The target was a cold-shock protein from Hyphomicrobiales, or possibly one domain of it.

Target sequence: MQPYSARAPAAVTPHGIFIQPDDGGADVFVHISAVERAGLRGLNDGQKIKYEIVQDRRSGKSSADNLSVD

Starting nanobody: QVQLVESGGGLVQPGGSLRLSCAASGSIFSESVMGWYRQAPGKQRELVAHIFPPGFTLYADSVKGRFTISRDNAKNTVYLQMNSLKPEDTAVYYCNEIRGGPGSGDPGSRNVEVSWGQGTQVTVSS

Folding the sequences together gives this model.
Amino acid sequence: MQPYSARAPAAVTPHGIFIQPDDGGADVFVHISAVERAGLRGLNDGQKIKYEIVQDRRSGKSSADNLSVD
Amino acid sequence: QVQLVESGGGLVQPGGSLRLSCAASGSIFSESVMGWYRQAPGKQRELVAHIFPPGFTLYADSVKGRFTISRDNAKNTVYLQMNSLKPEDTAVYYCNEIRGGPGSGDPGSRNVEVSWGQGTQVTVSS
């Protein structure tokens, strides 16, 4: 599971965080529920995160899911 | 209006400990991201830690393992336990609260409202 890598966080909201892709693309949203699904209790600023892009079929918005850290 | 009041700052020797508190009023504290930032003289304000409603935390790399953020929703208070303090930790420490702004019901919205406290001085003298 290594389609993308990013650094967290670029920005913080009550619903989740934005992460900054290593390839310099636009920030990607991670909902806090995706963090919980990955079993993560915390992250450090600038920590590298691997993720997959998923789309909400109704809104067309993309977000990160299937998170892992090394 | 949200008001945040920090306390617990002071002078401490290197290697010592302090616990900062931030009491919040006028908000739905349990639904907010709470945080601590710090600003040393001549430097920009920097992140120290955040804690999210479910308890997920973020830390600056410089404080990892030494500082712990926690929250007590019953008391509307967030804490920063600072251990193994170094002279580099000397700064004014600010509490903040991040909550949803207008139109923020959609996941992925960047619309937030941020409130800041007045700050509490921490001095670690060698």

The site spanned the target's strands around Val12 and Phe18, a helix bearing Ile32 and Val35, and the stretch from Leu40 to Asp45. The nanobody approached mainly through CDR2 and CDR3, and its residues are numbered sequentially, not by an antibody scheme. Every structure and every gain, loss or neutral effect described here was computed, not measured. Each mutant was compared with its parent, the best design up to that point.

## Mutant 1

G100N, in CDR3, was predicted to improve binding. Gly100 had only grazed the target's Pro14, whereas asparagine rested against both Pro14 and His15, probably filling space that glycine left empty. This became the parent, although binder Ser104 lost its backbone hydrogen bond to the target's His15.

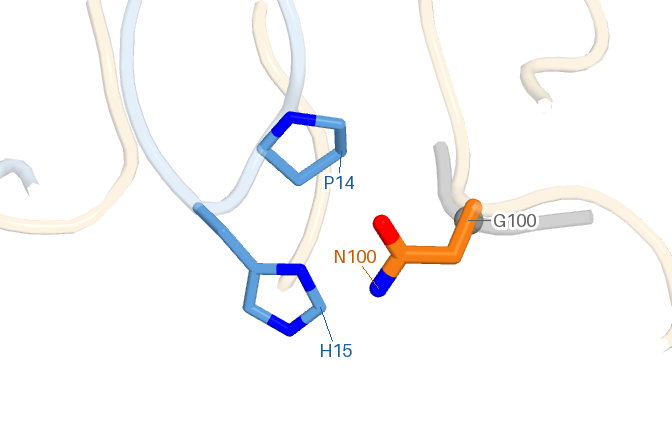
G100N beside target Pro14 and His15, with the old side chain gray, the new one orange and target residues blue. Throughout, dashed lines are the polar contacts of just the one model drawn; the text goes by what most predictions agree on, which may be fewer bonds.

## Mutant 2

F56N, Y59W and S104N were together expected to hurt. In CDR2, Phe56 had nestled among the target's Ile32, Val35, Leu40 and Leu43, and Tyr59 had made backbone hydrogen bonds to Leu43 and Asp45. The nanobody now docked differently, with Asn56 bonding to target His15 and Trp59 to Glu36, perhaps because it had lost a hydrophobic anchor.

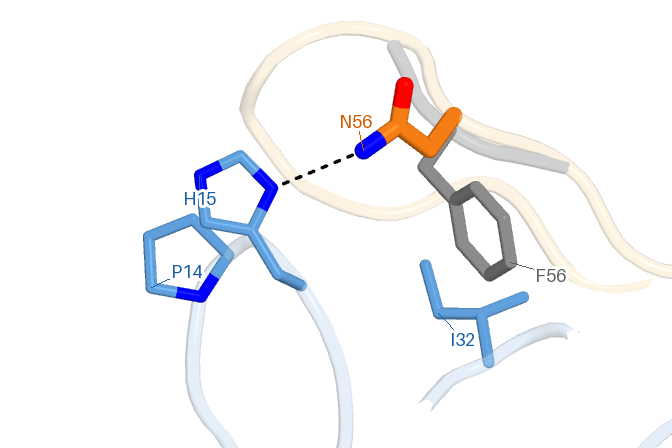
F56N near target Pro14, His15 and Ile32, with the old binder laid onto the new pose.

## Mutant 3

With L58I, G101P and G108F, the nanobody was more likely to bind, by the model. In CDR2, Ile58 kept the target's Pro9 and exchanged Leu43 for Asp45. In CDR3, Phe108 lay against target Phe29 and Lys61, offering an aromatic face where glycine had offered little, while Pro101 made no lasting contact. All were carried forward.

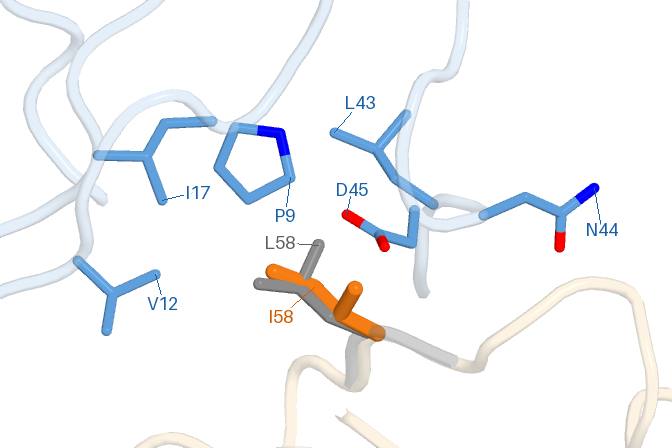
L58I near target Pro9, Leu43 and Asp45.

## Mutant 4

F52V, T57I, Y59R and P107N left predicted binding about unchanged, and the parent stayed. Val52 only brushed the target's Val12 and Ile32, which Phe52 had covered, but Asn107 added a hydrogen bond to His15, so effects may have cancelled. Binder positions 57 and 59 kept their bonds to target Arg41, Leu43 and Asp45, which ran from backbone to backbone.

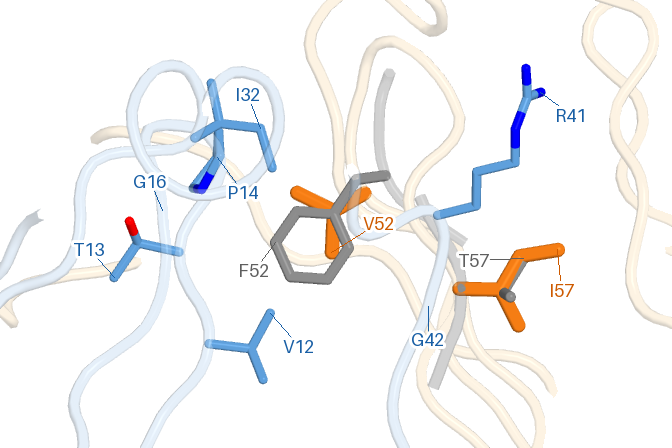
F52V and T57I near target Val12, Ile32 and Arg41.

## Mutant 5

For I28T, P54T, V112L and E113K, the predicted effect was positive, and this became the parent. Thr54 met the target's Ile32 and Leu112 met Thr13, as their predecessors had, while positions 28 and 113 stayed clear of the interface. Binder Pro107 gained the target's Phe29, but other contacts lapsed, leaving no clear explanation.

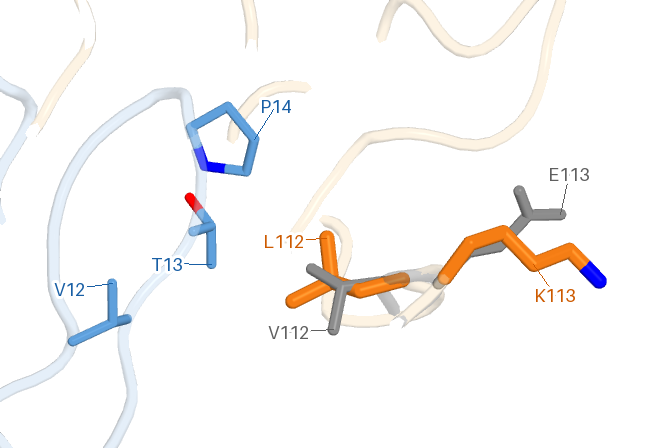
V112L and E113K near target Val12, Thr13 and Pro14.

## Mutant 6

V33H, F52D, T57S and Y59S were predicted to impair binding severely. No reliable complex emerged. Val33, in CDR1, and Phe52 had both leaned on the target's Val12, and polar or charged replacements plausibly suited this nonpolar patch poorly.

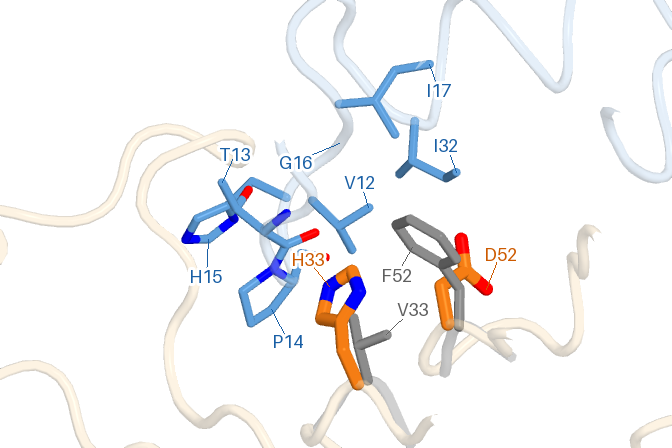
F52D and V33H near target Val12, Pro14 and Ile17, with the mutant laid onto the parent's pose.

## Mutant 7

The combination of I58S, F108Y and R110L was expected to hurt greatly. Ser58 left the target's Pro9 and Asp45 for Leu43. Leu110 still reached target Phe18 but could not form arginine's salt bridge with Asp27. A new hydrogen bond from Tyr108 to target His31 apparently did not compensate.

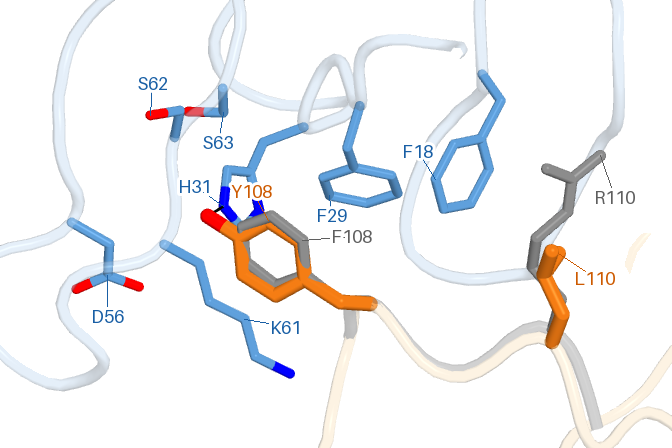
F108Y and R110L near target Phe18, Phe29 and His31.

## Mutant 8

V33T, N100S and S109E made the nanobody less likely to bind, by the model. Thr33 gained a hydrogen bond to the target's Thr13 backbone and Ser100 kept one to His15, but both lost Pro14. Position 109 remained peripheral. Reduced cover of that proline may have contributed.

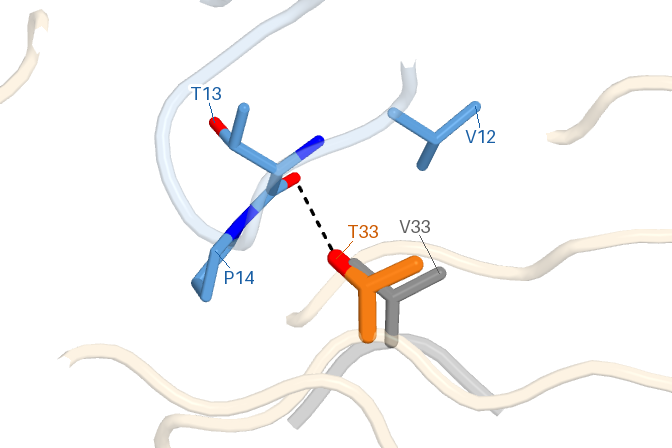
V33T beside target Val12, Thr13 and Pro14.

## Mutant 9

The predicted effect of V33L, F56Q and P107H was strongly negative. Gln56 retained only Ile32 and Arg41 of the target's pocket, probably a poor home for a polar amide. Leu33 spread onto target Thr13, His107 exchanged Phe29 for His31, and the binder's Phe52 and Ile58 also lost contacts.

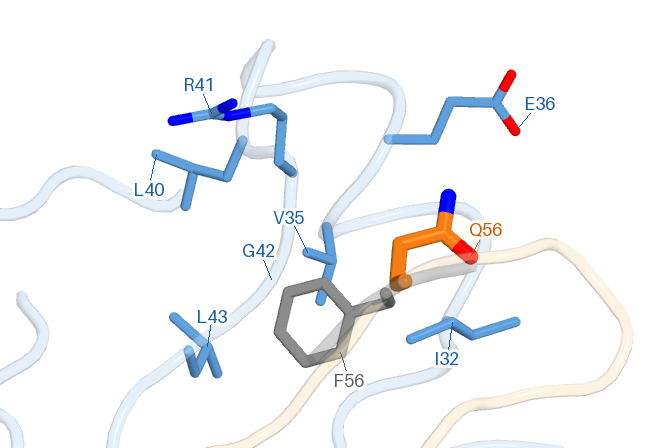
F56Q among target Ile32, Val35, Leu40, Arg41 and Leu43.

## Mutant 10

V33W alone was predicted to impair binding greatly. The mutant could not be placed on the target with confidence. Valine had fitted against the target's Val12 and Pro14, and the indole was probably too bulky for that space.

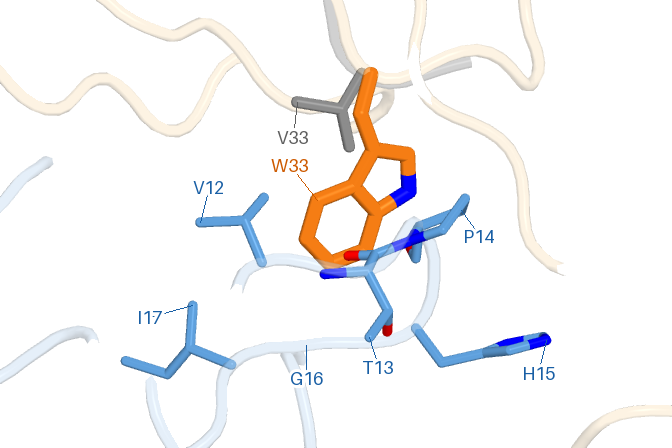
V33W near target Val12 and Pro14, with the mutant laid onto the parent's pose.

## Mutant 11

R99F, in CDR3, was expected to hurt. Both side chains merely skimmed the target's Pro14. The neighboring binder Asn100 traded its hydrogen bond to target His15 for simple contact, suggesting an indirect effect on the loop.

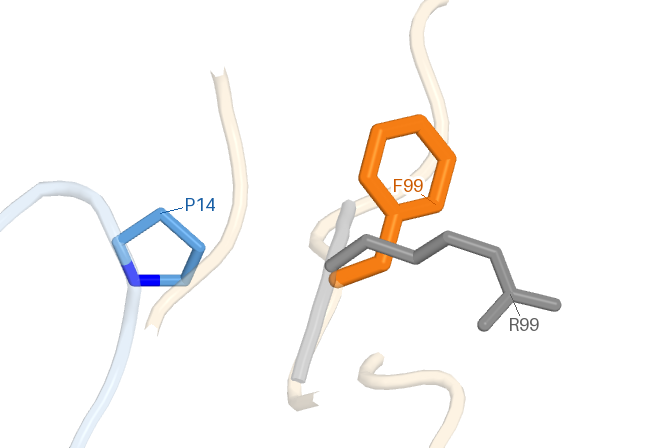
R99F near target Pro14.

## Mutant 12

With I58L alone, the nanobody was far less likely to bind, by the model. Leucine turned to the target's Leu43 and gave up Pro9 and Asp45. The residues are isomers, so shape probably mattered: isoleucine branches nearer the backbone. This suggested that L58I had contributed to mutant 3.

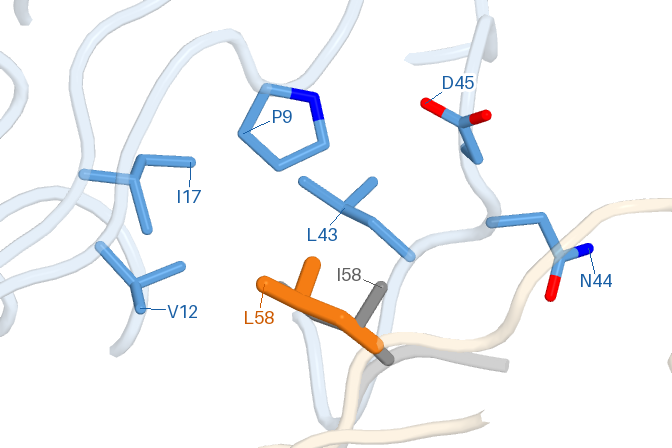
I58L near target Pro9, Leu43 and Asp45.

## Mutant 13

T57I, I58L and R99K had a strongly negative predicted effect. Ile57 preserved the backbone bonds and Lys99 stayed marginal, while Leu58 again left the target's Pro9 and Asp45. That mutation could have accounted for the loss by itself.

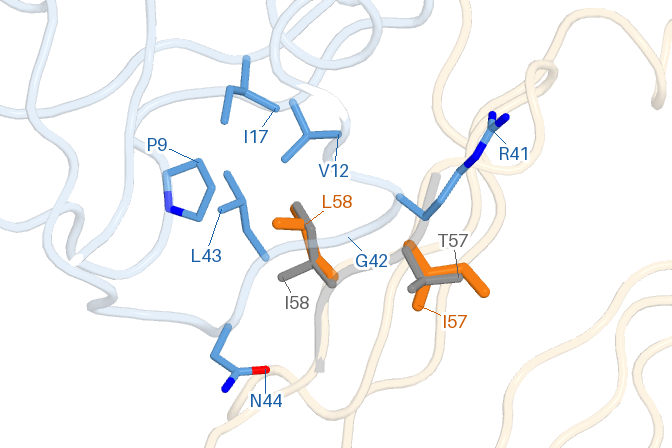
I58L and T57I near target Pro9, Arg41 and Leu43.

## Mutant 14

I58L, N100G, F108G and K113E, all returns to starting residues, were expected to hurt badly. Leu58 shifted as before, Gly100 lost the hydrogen bond to the target's His15, and Gly108 vacated the patch of Phe29, Asp56, Lys61 and Ser63. With I58L present, the glycines' share could not be separated.

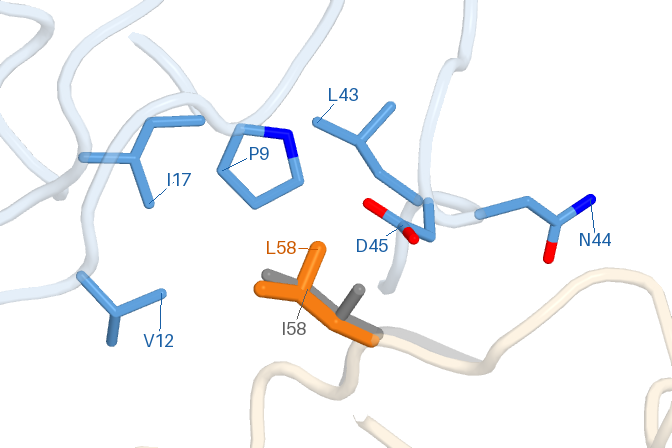
I58L near target Pro9, Leu43 and Asp45.

## Mutant 15

Together, F52Y, I58Y and P107M were predicted to impair binding sharply. Tyr52 hydrogen-bonded to the target's backbone at Thr13 and Gly16, Tyr58 bonded to Asp45, and Met107 added His31. These richer contacts did not explain the loss, although crowding or the cost of burying hydroxyls might have.

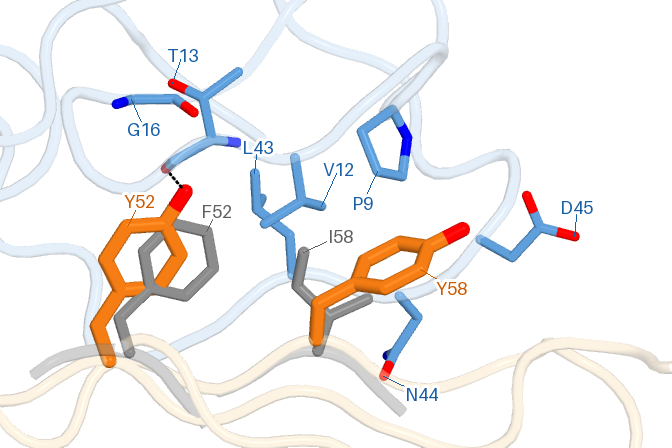
F52Y and I58Y near target Pro9, Thr13, Gly16 and Asp45.

## Mutant 16

F108V, R110I and L112T left the nanobody much less likely to bind, by the model. Val108 no longer reached the target's Asp56 or Ser63, Ile110 lost both Phe18 and the Asp27 salt bridge, and Thr112 scarcely met Thr13. These shorter side chains probably loosened the grip of CDR3.

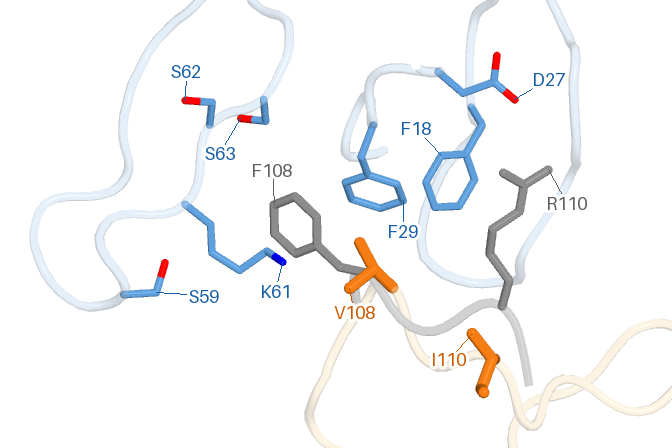
F108V and R110I near target Phe18, Asp27, Phe29 and Ser63.

## Mutant 17

For Y59R, I98L and R99P, the predicted effect was negative. Arg59 kept its backbone bonds, and Leu98 sat more firmly on the target's Val12 and Pro14. Pro99, still peripheral, may have distorted CDR3, but the contacts gave no clear cause.

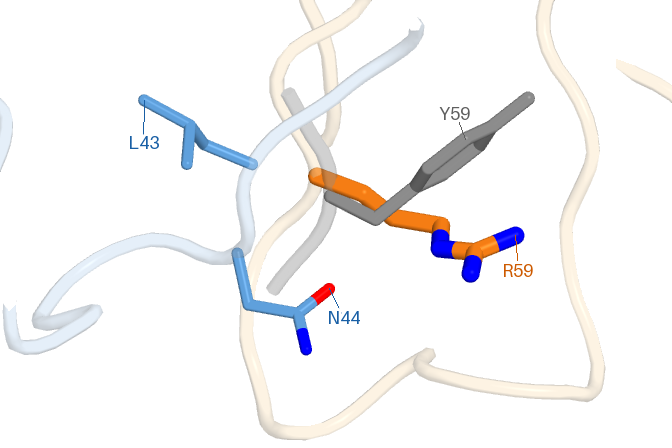
Y59R beside target Leu43 and Asn44.

## Mutant 18

T54Y, N100Q and R110M were expected to hurt. Tyr54 kept the target's Ile32, although binder Phe52 lost it. Gln100 and Met110 retained target Pro14 and Phe18 but forfeited the His15 hydrogen bond and the Asp27 salt bridge, a plausible source of the decline.

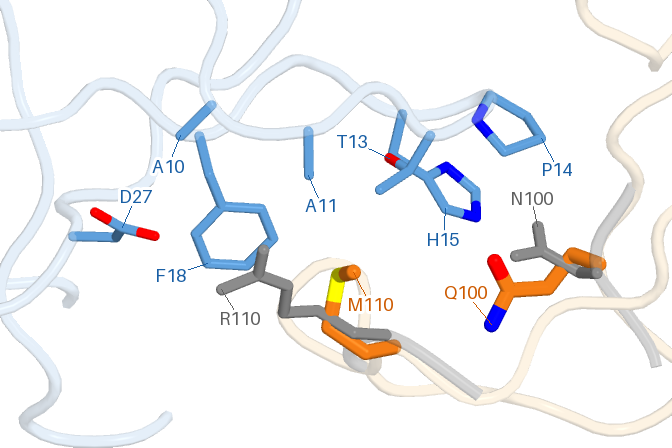
R110M and N100Q near target Pro14, His15, Phe18 and Asp27.

## What the predictions favored

Mutant 5 was the best overall, with a confidently modelled interface and far better predicted binding than the start. It carried I28T, P54T, L58I, G100N, G101P, G108F, V112L and E113K.

Final nanobody: QVQLVESGGGLVQPGGSLRLSCAASGSTFSESVMGWYRQAPGKQRELVAHIFPTGFTIYADSVKGRFTISRDNAKNTVYLQMNSLKPEDTAVYYCNEIRNPPGSGDPFSRNLKVSWGQGTQVTVSS

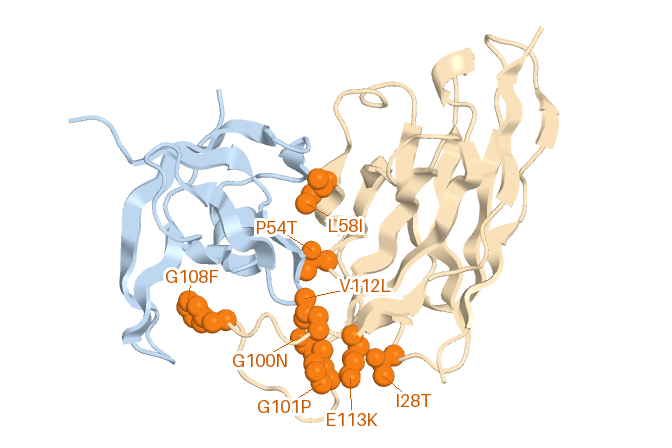
The final complex, with the target pale blue, the binder pale orange and side chains differing from the start as orange spheres.

Single mutations gave the clearest evidence. The predictions favored isoleucine at binder position 58 against the target's Pro9, compact valine at 33 against Val12 and Pro14, and asparagine at 100 beside Pro14 and His15. They also preferred arginine to phenylalanine at 99.

Combined mutations, less conclusively, favored binder Phe56 in the target's hydrophobic pocket, Phe108 against Phe29 and Lys61, and Arg110 spanning Phe18 and Asp27. Binder position 52 appeared to need a nonpolar side chain, whereas 57 and 59 bonded through their backbones and could accept some substitution.

The changes to avoid in the binder, by these predictions, were leucine at 58, bulk at 33, polar groups at 52 or 56, and loss of the charge at 110. Added hydrogen bonds were no guarantee of improvement, and this target seemed chiefly to reward side chains shaped to fit its nonpolar patches.